# Side-chain replacements in a minibinder against a Ciona intestinalis TIR domain-containing protein

The target is a TIR domain-containing protein from Ciona intestinalis.

Target sequence: NLQVEMNESQHVMISYQWDVQPMMLQVRNKLKENKFKVWIDVDRVEGSILSAMADAVENASVVVVAMSEKYKNSNPCRTEAEYAYKLQKPIVPLLLDESYKPDGWLGALVGMQMYFNFSDASLFEANCPKMIKTISSKVYKQPEKN

Starting binder sequence: MRRTPERRLDDDEWIVFRRSLRSAEAGNQTILAGFIEYLAAEGLRELVEALRRAAREVARTGRADERRVRAVFQ

Folding the sequences together gives this model.
């Protein structure tokens, strides 16, 4: 069994607007079941303390972005996502509201990436394994050569 | 005597629990409803029932007794 472990200092970061925190705990549990270390800040309504957020992004192997109108309109969420983008972190976008169409800065940030529709329970169940597979491939992607 | 005790909430879940109650008291019951659904999916039936009672109490009076809900797990 040839599994590549994540570096102990690295994690999958979940970036989300706090109204969807309970669903993000389900996502956290699925990731933990699949042996990923997960960073999720459940302590702050308006986002993480800046230094803690910066450390979390810098140590992320993948950043899961839970897209919604509220996420797009949240300044703390924007700060997290833009920092992840600037550091060229792999982004895995989740769609939490089927009617939301990524636009503005969020649309530009996620670009043409495939996202996973988690807008209802049956879609969550169907798409969660696909998300896990995508995250696994991004976490264990070969580092850029010097 | 009770059935096999439900698993305990981890530290993150306890933080969400308290914030869900505070959010409901501030007039936003959406987070509490979502957290109840999460607990149901996790098989935490006793806490689900306690939180449903707390949600109804908040709707009637504007407050919930966090200590009474926590007492479900001792």
């Amino acid at each position: 069994n040839l599994q590549v472990e994540m570096n102990e200092s690295q994690h999958v970061m979940i970036s989300y607007q706090w109204d969807v925190q309970p669903m993000m705990l389900q996502v956290r549990n699925k990731l933990k079941e699949n042996k990923f270390k997960v960073w999720i800040d459940v302590d702050r309504v308006e986002g993480s303390i800046l230094s803690a957020m910066a450390d979390a992004v810098e140590n992320a192997s993948v950043v899961v972005v839970a897209m919604s109108e509220k996420y797009k309109n949240s300044n703390p969420c924007r700060t997290e996502a833009e920092y992840a983008y600037k550091l060229q972190k792999p982004i895995v976008p989740l769609l939490l509201d089927e009617s939301y169409k990524p636009d503005g800065w969020l649309g530009a940030l996620v670009g043409m990436q495939m996202y996973f529709n988690f807008s209802d329970a049956s879609l969550f169940e169907a798409n969660c394994p696909k998300m896990i597979k995508t995250i696994s491939s991004k976490v264990y992607k070969q580092p850029e050569k010097n | 005597m009770r059935r096999t005790p439900e698993r305990r909430l981890d530290d993150d879940e306890w933080i969400v629990f308290r914030r869900s109650l505070r959010s409901a008291e501030a007039g936003n019951q959406t987070i509490l409803a979502g957290f109840i659904e999460y607990l149901a999916a996790e098989g935490l039936r006793e806490l689900v029932e306690a939180l449903r009672r707390a949600a109804r109490e908040v709707a009637r009076t504007g407050r919930a007794d966090e200590r009474r809900v926590r007492a479900v797990f001792q």

All structures and binding outcomes here are computed predictions, with no measurements behind them.

Variant 1. The starting binder receives glutamine in place of Val16, leucine in place of Gly34 and methionine in place of Phe35. Val16, in helix 1, lies against the target's Gln21, Leu25 and Val42, while in helix 2 Phe35 rests on target Pro22 and Gly34 grazes it. Predicted affinity decreases sharply. The model finds no reliable binding geometry. A polar amide may suit the largely nonpolar patch poorly, but the replacements cannot be judged separately.

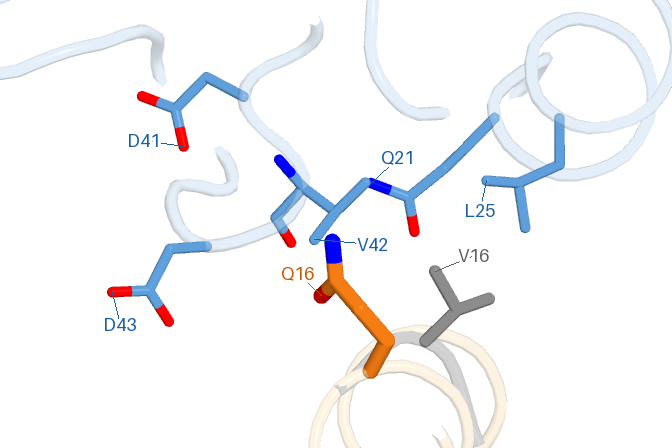
Glutamine in place of binder Val16, overlaid on the earlier pose near target Gln21, Leu25 and Val42, with the old side chain gray, the new one orange and target residues blue. Throughout, dashed lines are the polar contacts of just the one model drawn; the text follows the consensus of the predictions, so the two can differ.

Variant 2. The starting binder takes glutamate in place of Asp10, lysine in place of Glu13 and leucine in place of Val16. Asp10, in a loop, forms a salt bridge with target Arg28, Glu13 brushes target Leu25 and Arg28, and Val16 sits on the nonpolar patch. This variant is far less likely to bind, by the model. Its placement is uncertain. Repulsion between lysine and Arg28 is plausible, though either longer side chain at 10 or 16 could also contribute.

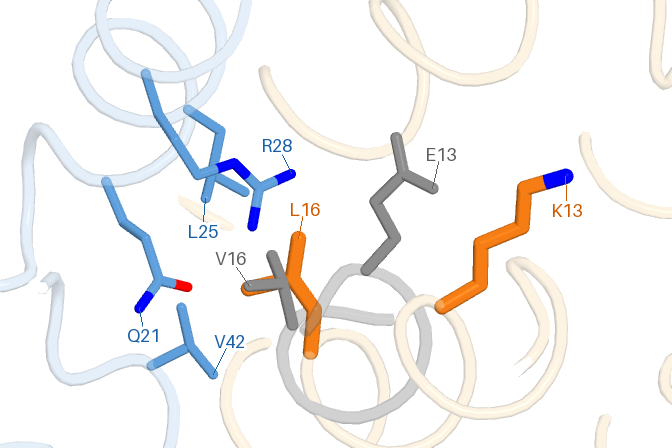
Leucine in place of binder Val16 and lysine in place of Glu13, with target Gln21, Leu25, Arg28 and Val42.

Variant 3. Phenylalanine goes in place of Tyr38, a helix 2 residue that contacts target Leu25 and Gln26 and hydrogen-bonds to Asn29. Predicted binding is stronger, and this becomes the best design so far. Phe38 loses the hydrogen bond but keeps the other contacts and reaches target Pro22. Elsewhere on the binder, Glu13 now hydrogen-bonds to Asn29, Val16 meets Pro22, and Arg19 hydrogen-bonds to Gln21. Removing the hydroxyl probably lets the ring, and with it the binder, settle more closely.

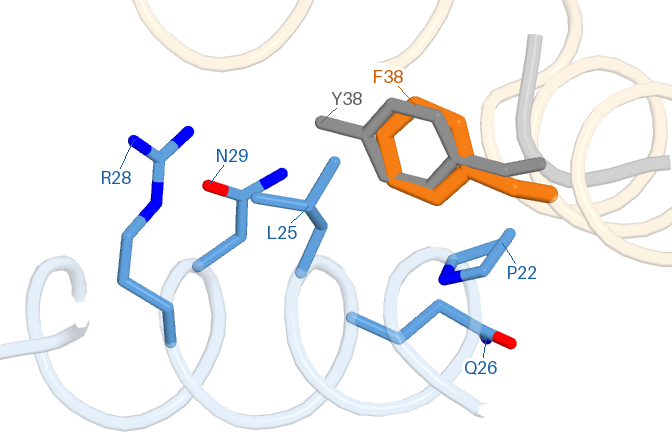
Phenylalanine in place of binder Tyr38, with target Pro22, Leu25, Gln26 and Asn29.

Variant 4. With Phe38 carried forward, tyrosine is put in place of Phe35, whose ring rests on target Pro22. The predicted effect is strongly negative. No dependable pose emerges. The added hydroxyl may be hard to accommodate in this particular sequence, but the contacts do not show why.

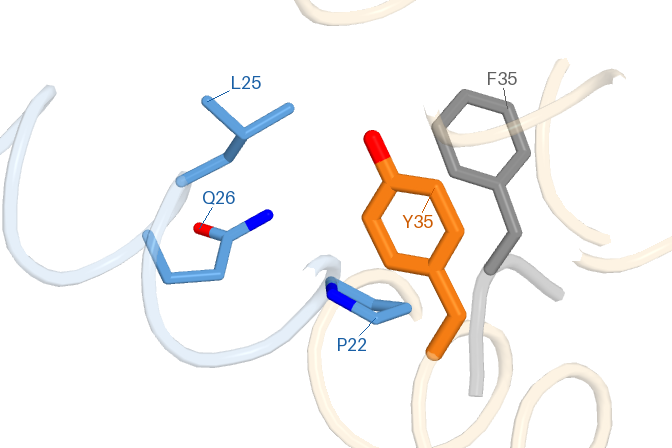
Tyrosine in place of binder Phe35, near target Pro22, Leu25 and Gln26.

Variant 5. The same contact with target Pro22 is varied by tryptophan in place of Phe35. The result is a much poorer predicted binder. The model cannot place it with confidence, perhaps because the fused rings are too bulky for the space beside the proline.

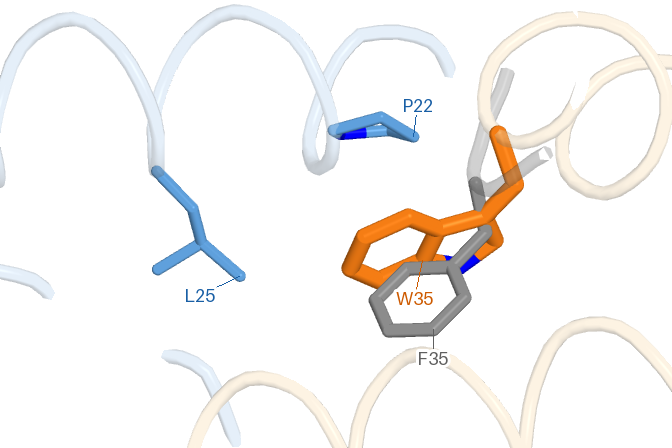
Tryptophan in place of binder Phe35, near target Pro22 and Leu25.

Variant 6. Glutamine stands in place of Met1, at the binder's N-terminus, which has no persistent contact with the target. Predicted affinity is essentially unchanged, and the replacement is not kept. Gln1 also stays clear of the target, which likely explains the indifference.

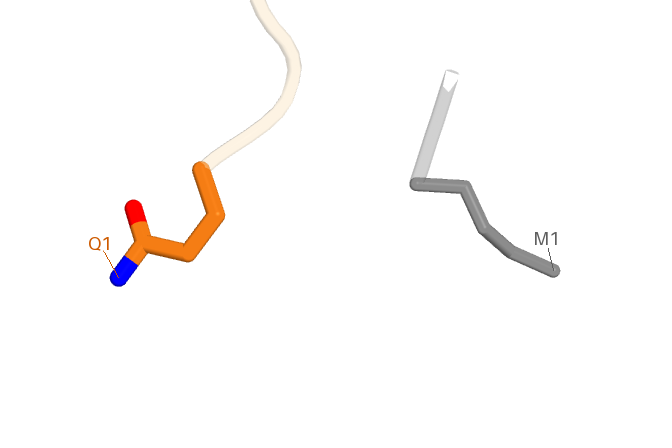
Glutamine in place of binder Met1, with the old binder overlaid on the new pose and no target residue close enough to draw.

Variant 7. Alanine is introduced in place of Glu42, a helix 2 residue that now only skims target Asn29. Predicted binding is weaker. Ala42 makes no lasting contact, and a new hydrogen bond from binder Arg19 to the backbone of target Asp43 does not make up the difference. The glutamate may supply useful polarity or negative charge at the edge of the site.

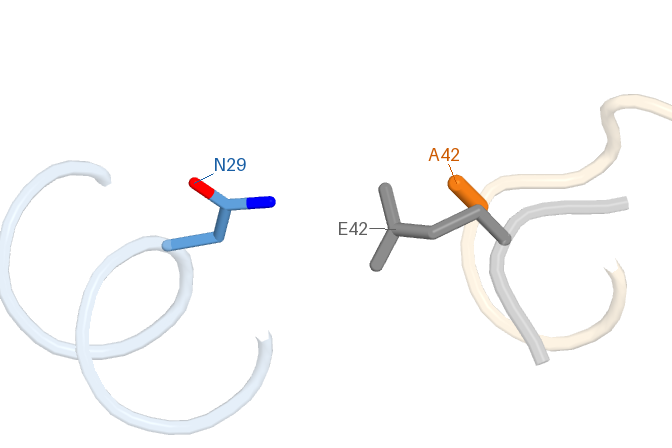
Alanine in place of binder Glu42, with target Asn29.

Variant 8. This variant has glycine in place of Asp12, arginine in place of Glu13 and methionine in place of Thr30. Both helix 1 acids form salt bridges with target Arg28. Asp12 also contacts target Val42, Glu13 lies on Leu25 and hydrogen-bonds to Asn29, and Thr30 lightly touches Asp19. Predicted affinity falls steeply. There is no trustworthy pose. Losing the acids and setting a positive charge beside Arg28 is a likely cause, although no single replacement can be blamed.

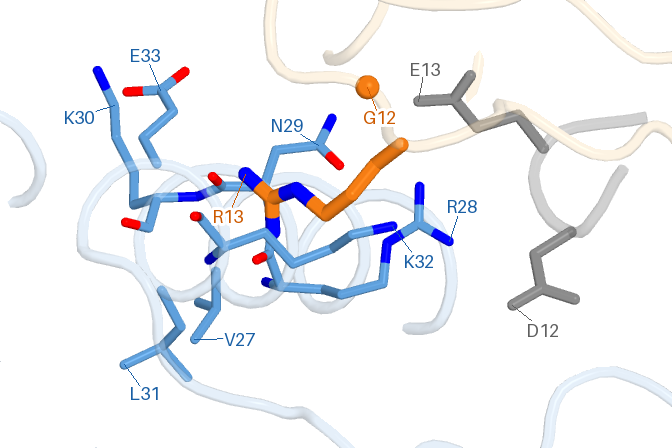
Arginine in place of binder Glu13 and glycine in place of Asp12, overlaid on the earlier pose near target Arg28, Asn29 and Lys32.

Variant 9. Tryptophan in place of Asp12 is combined with histidine in place of Val16. Asp12 pairs with target Arg28 and touches Val42, and Val16 nestles among target Gln21, Pro22, Leu25 and Val42. By the model, binding becomes much less likely. No well-defined complex forms. The lost salt bridge, crowding by the larger rings, or both could be responsible.

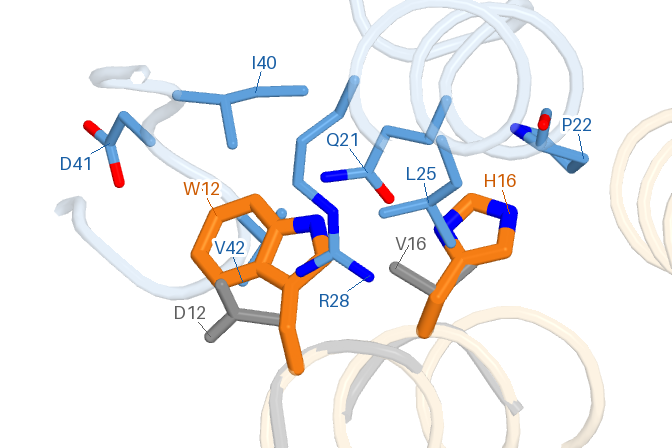
Histidine in place of binder Val16 and tryptophan in place of Asp12, overlaid on the earlier pose near target Gln21, Leu25, Arg28 and Val42.

Variant 10. The binder receives threonine in place of Gln29, aspartate in place of Arg45 and arginine in place of Val72. These lie in helices 2, 3 and 4, respectively, and none is in regular contact with the target. The predicted effect is positive, and all three join Phe38 in the best design so far. The new residues also stay off the target, though binder Arg19 now lies against target Gln21. An indirect effect on the fold is possible, but the contacts neither explain the gain nor assign it to one replacement.

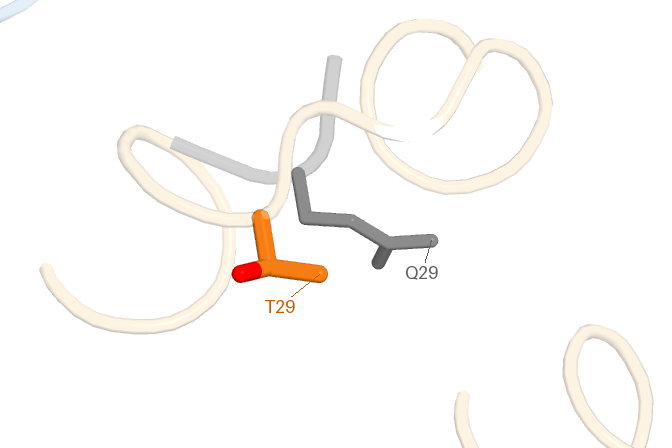
Threonine in place of binder Gln29, with no target residue near enough to draw.

Variant 11. Aspartate goes in place of Glu13, which engages target Leu25, Arg28 and Asn29. Predicted binding is far weaker. The pose becomes uncertain even though the charge is preserved. A side chain one methylene shorter probably cannot both cover Leu25 and reach the polar partners.

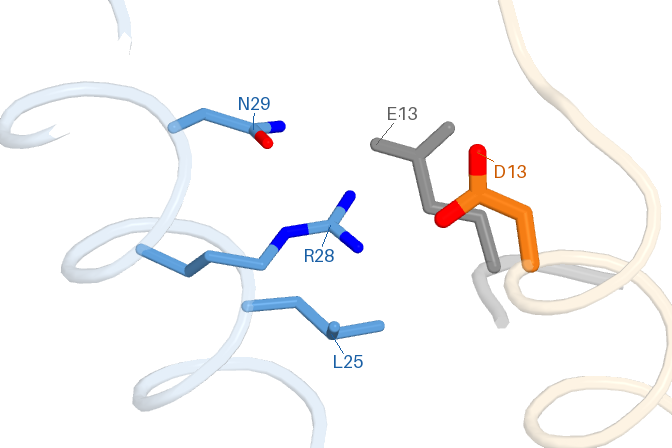
Aspartate in place of binder Glu13, overlaid on the earlier pose near target Leu25, Arg28 and Asn29.

Variant 12. Serine is put in place of Asp10, the loop residue salt-bridged to target Arg28. Predicted affinity decreases greatly. The model settles on no clear arrangement. Serine is polar but uncharged, so the result suggests that this salt bridge matters even with Asp12 and Glu13 present.

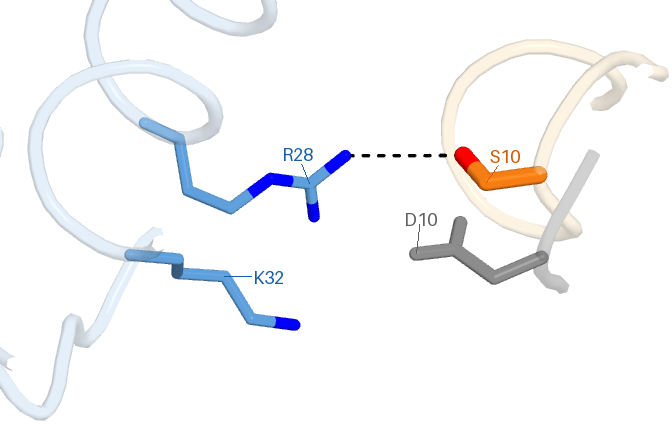
Serine in place of binder Asp10, with target Arg28 and Lys32.

Variant 13. Leucine in place of Glu13 accompanies valine in place of Thr30. Glu13 contacts target Leu25, Arg28 and Asn29, while Thr30 just reaches target Asp19. The pair gives a far poorer predicted binder. No reliable pose is found. Leucine could cover Leu25 but offers neither a salt bridge nor a hydrogen bond, which may account for the loss; the share due to Val30 is unknown.

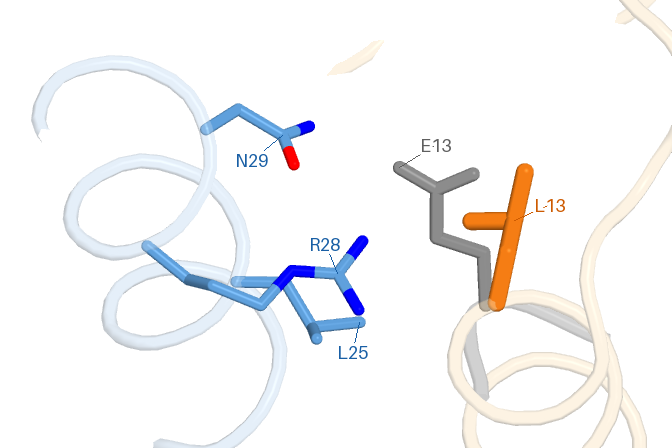
Leucine in place of binder Glu13, overlaid on the earlier pose near target Leu25, Arg28 and Asn29.

Variant 14. Lysine in place of Glu13 now appears alone, at the position bridging target Leu25, Arg28 and Asn29. The predicted effect is heavily negative. The binder again lacks a definite placement, presumably because attraction to Arg28 turns into repulsion. This replacement could by itself have accounted for the result of variant 2.

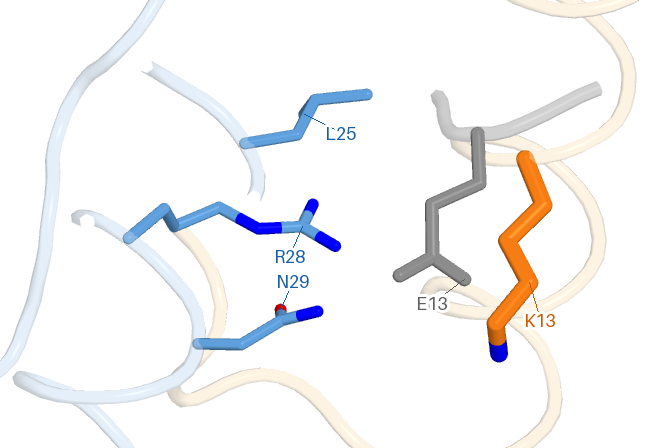
Lysine in place of binder Glu13, overlaid on the earlier pose near target Leu25, Arg28 and Asn29.

Variant 15. Asparagine stands in place of Val16, which is surrounded by target Gln21, Pro22, Leu25 and Val42. The variant is much less likely to bind, by the model. Its docking is unresolved. Asparagine is close to valine in size, so burying a polar amide against nonpolar side chains is the likelier problem.

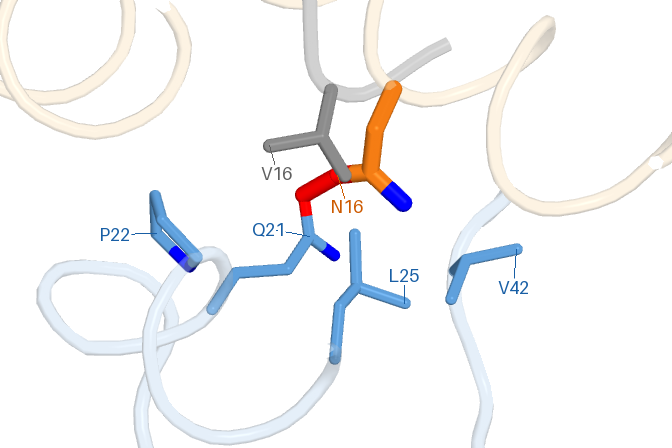
Asparagine in place of binder Val16, with target Gln21, Pro22, Leu25 and Val42.

Variant 16. Tyrosine in place of Phe35 is paired with leucine in place of Val48. Phe35 rests on target Pro22, and Val48, in helix 3, has no sustained target contact. Predicted affinity increases, and both replacements are kept. Tyr35 retains the Pro22 contact, while Leu48 stays off the target. The contrast with variant 4 suggests that tyrosine's fit depends on the rest of the binder. Leu48, the replacements from variant 10, or both may help accommodate it, and the gain cannot be credited to either new residue alone.

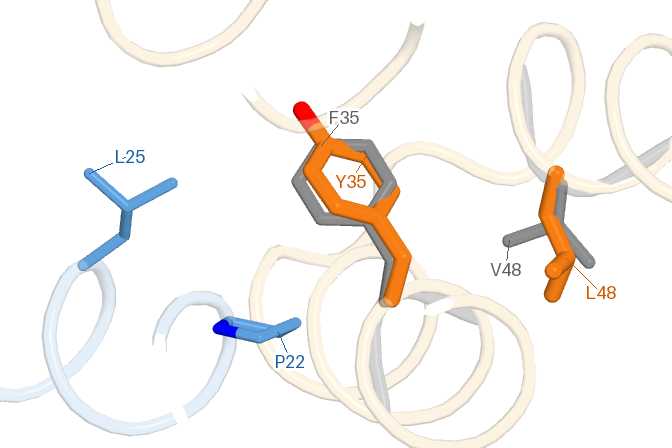
Tyrosine in place of binder Phe35 and leucine in place of Val48, with target Pro22 and Leu25.

Variant 16 is the best design overall, a far better predicted binder than the start, with a confidently modelled interface. It carries Thr29, Tyr35, Phe38, Asp45, Leu48 and Arg72.

Final binder sequence: MRRTPERRLDDDEWIVFRRSLRSAEAGNTTILAGYIEFLAAEGLDELLEALRRAAREVARTGRADERRVRARFQ

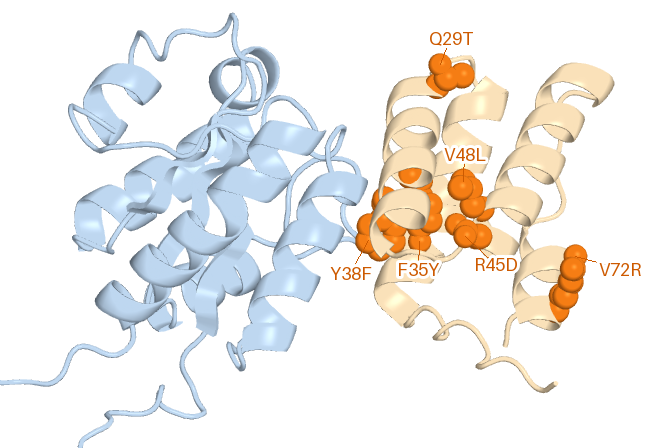
The final complex, with the target pale blue, the binder pale orange and the side chains that differ from the start as orange spheres.

Against this target, the predictions favor binder acids at 10, 12 and 13 around target Arg28. Position 13 appears to need both the charge and the length of glutamate to engage Leu25 and Asn29 as well; Asp12 is never varied alone. The target's Pro22, Leu25 and Val42 favor a compact nonpolar valine at binder position 16 and phenylalanine over tyrosine at 38. Position 35 suits phenylalanine or, depending on the surrounding sequence, tyrosine. Binder Ile15 on Val42, Arg19 on Trp18, Gln21 and the Val42 backbone, and Thr30 and Ile31 near Asp19 complete the modelled interface, though their individual importance is untested. The predictions disfavor removing or reversing the negative charges near Arg28, shortening Glu13, a polar residue at 16, tryptophan at 35 and alanine at 42.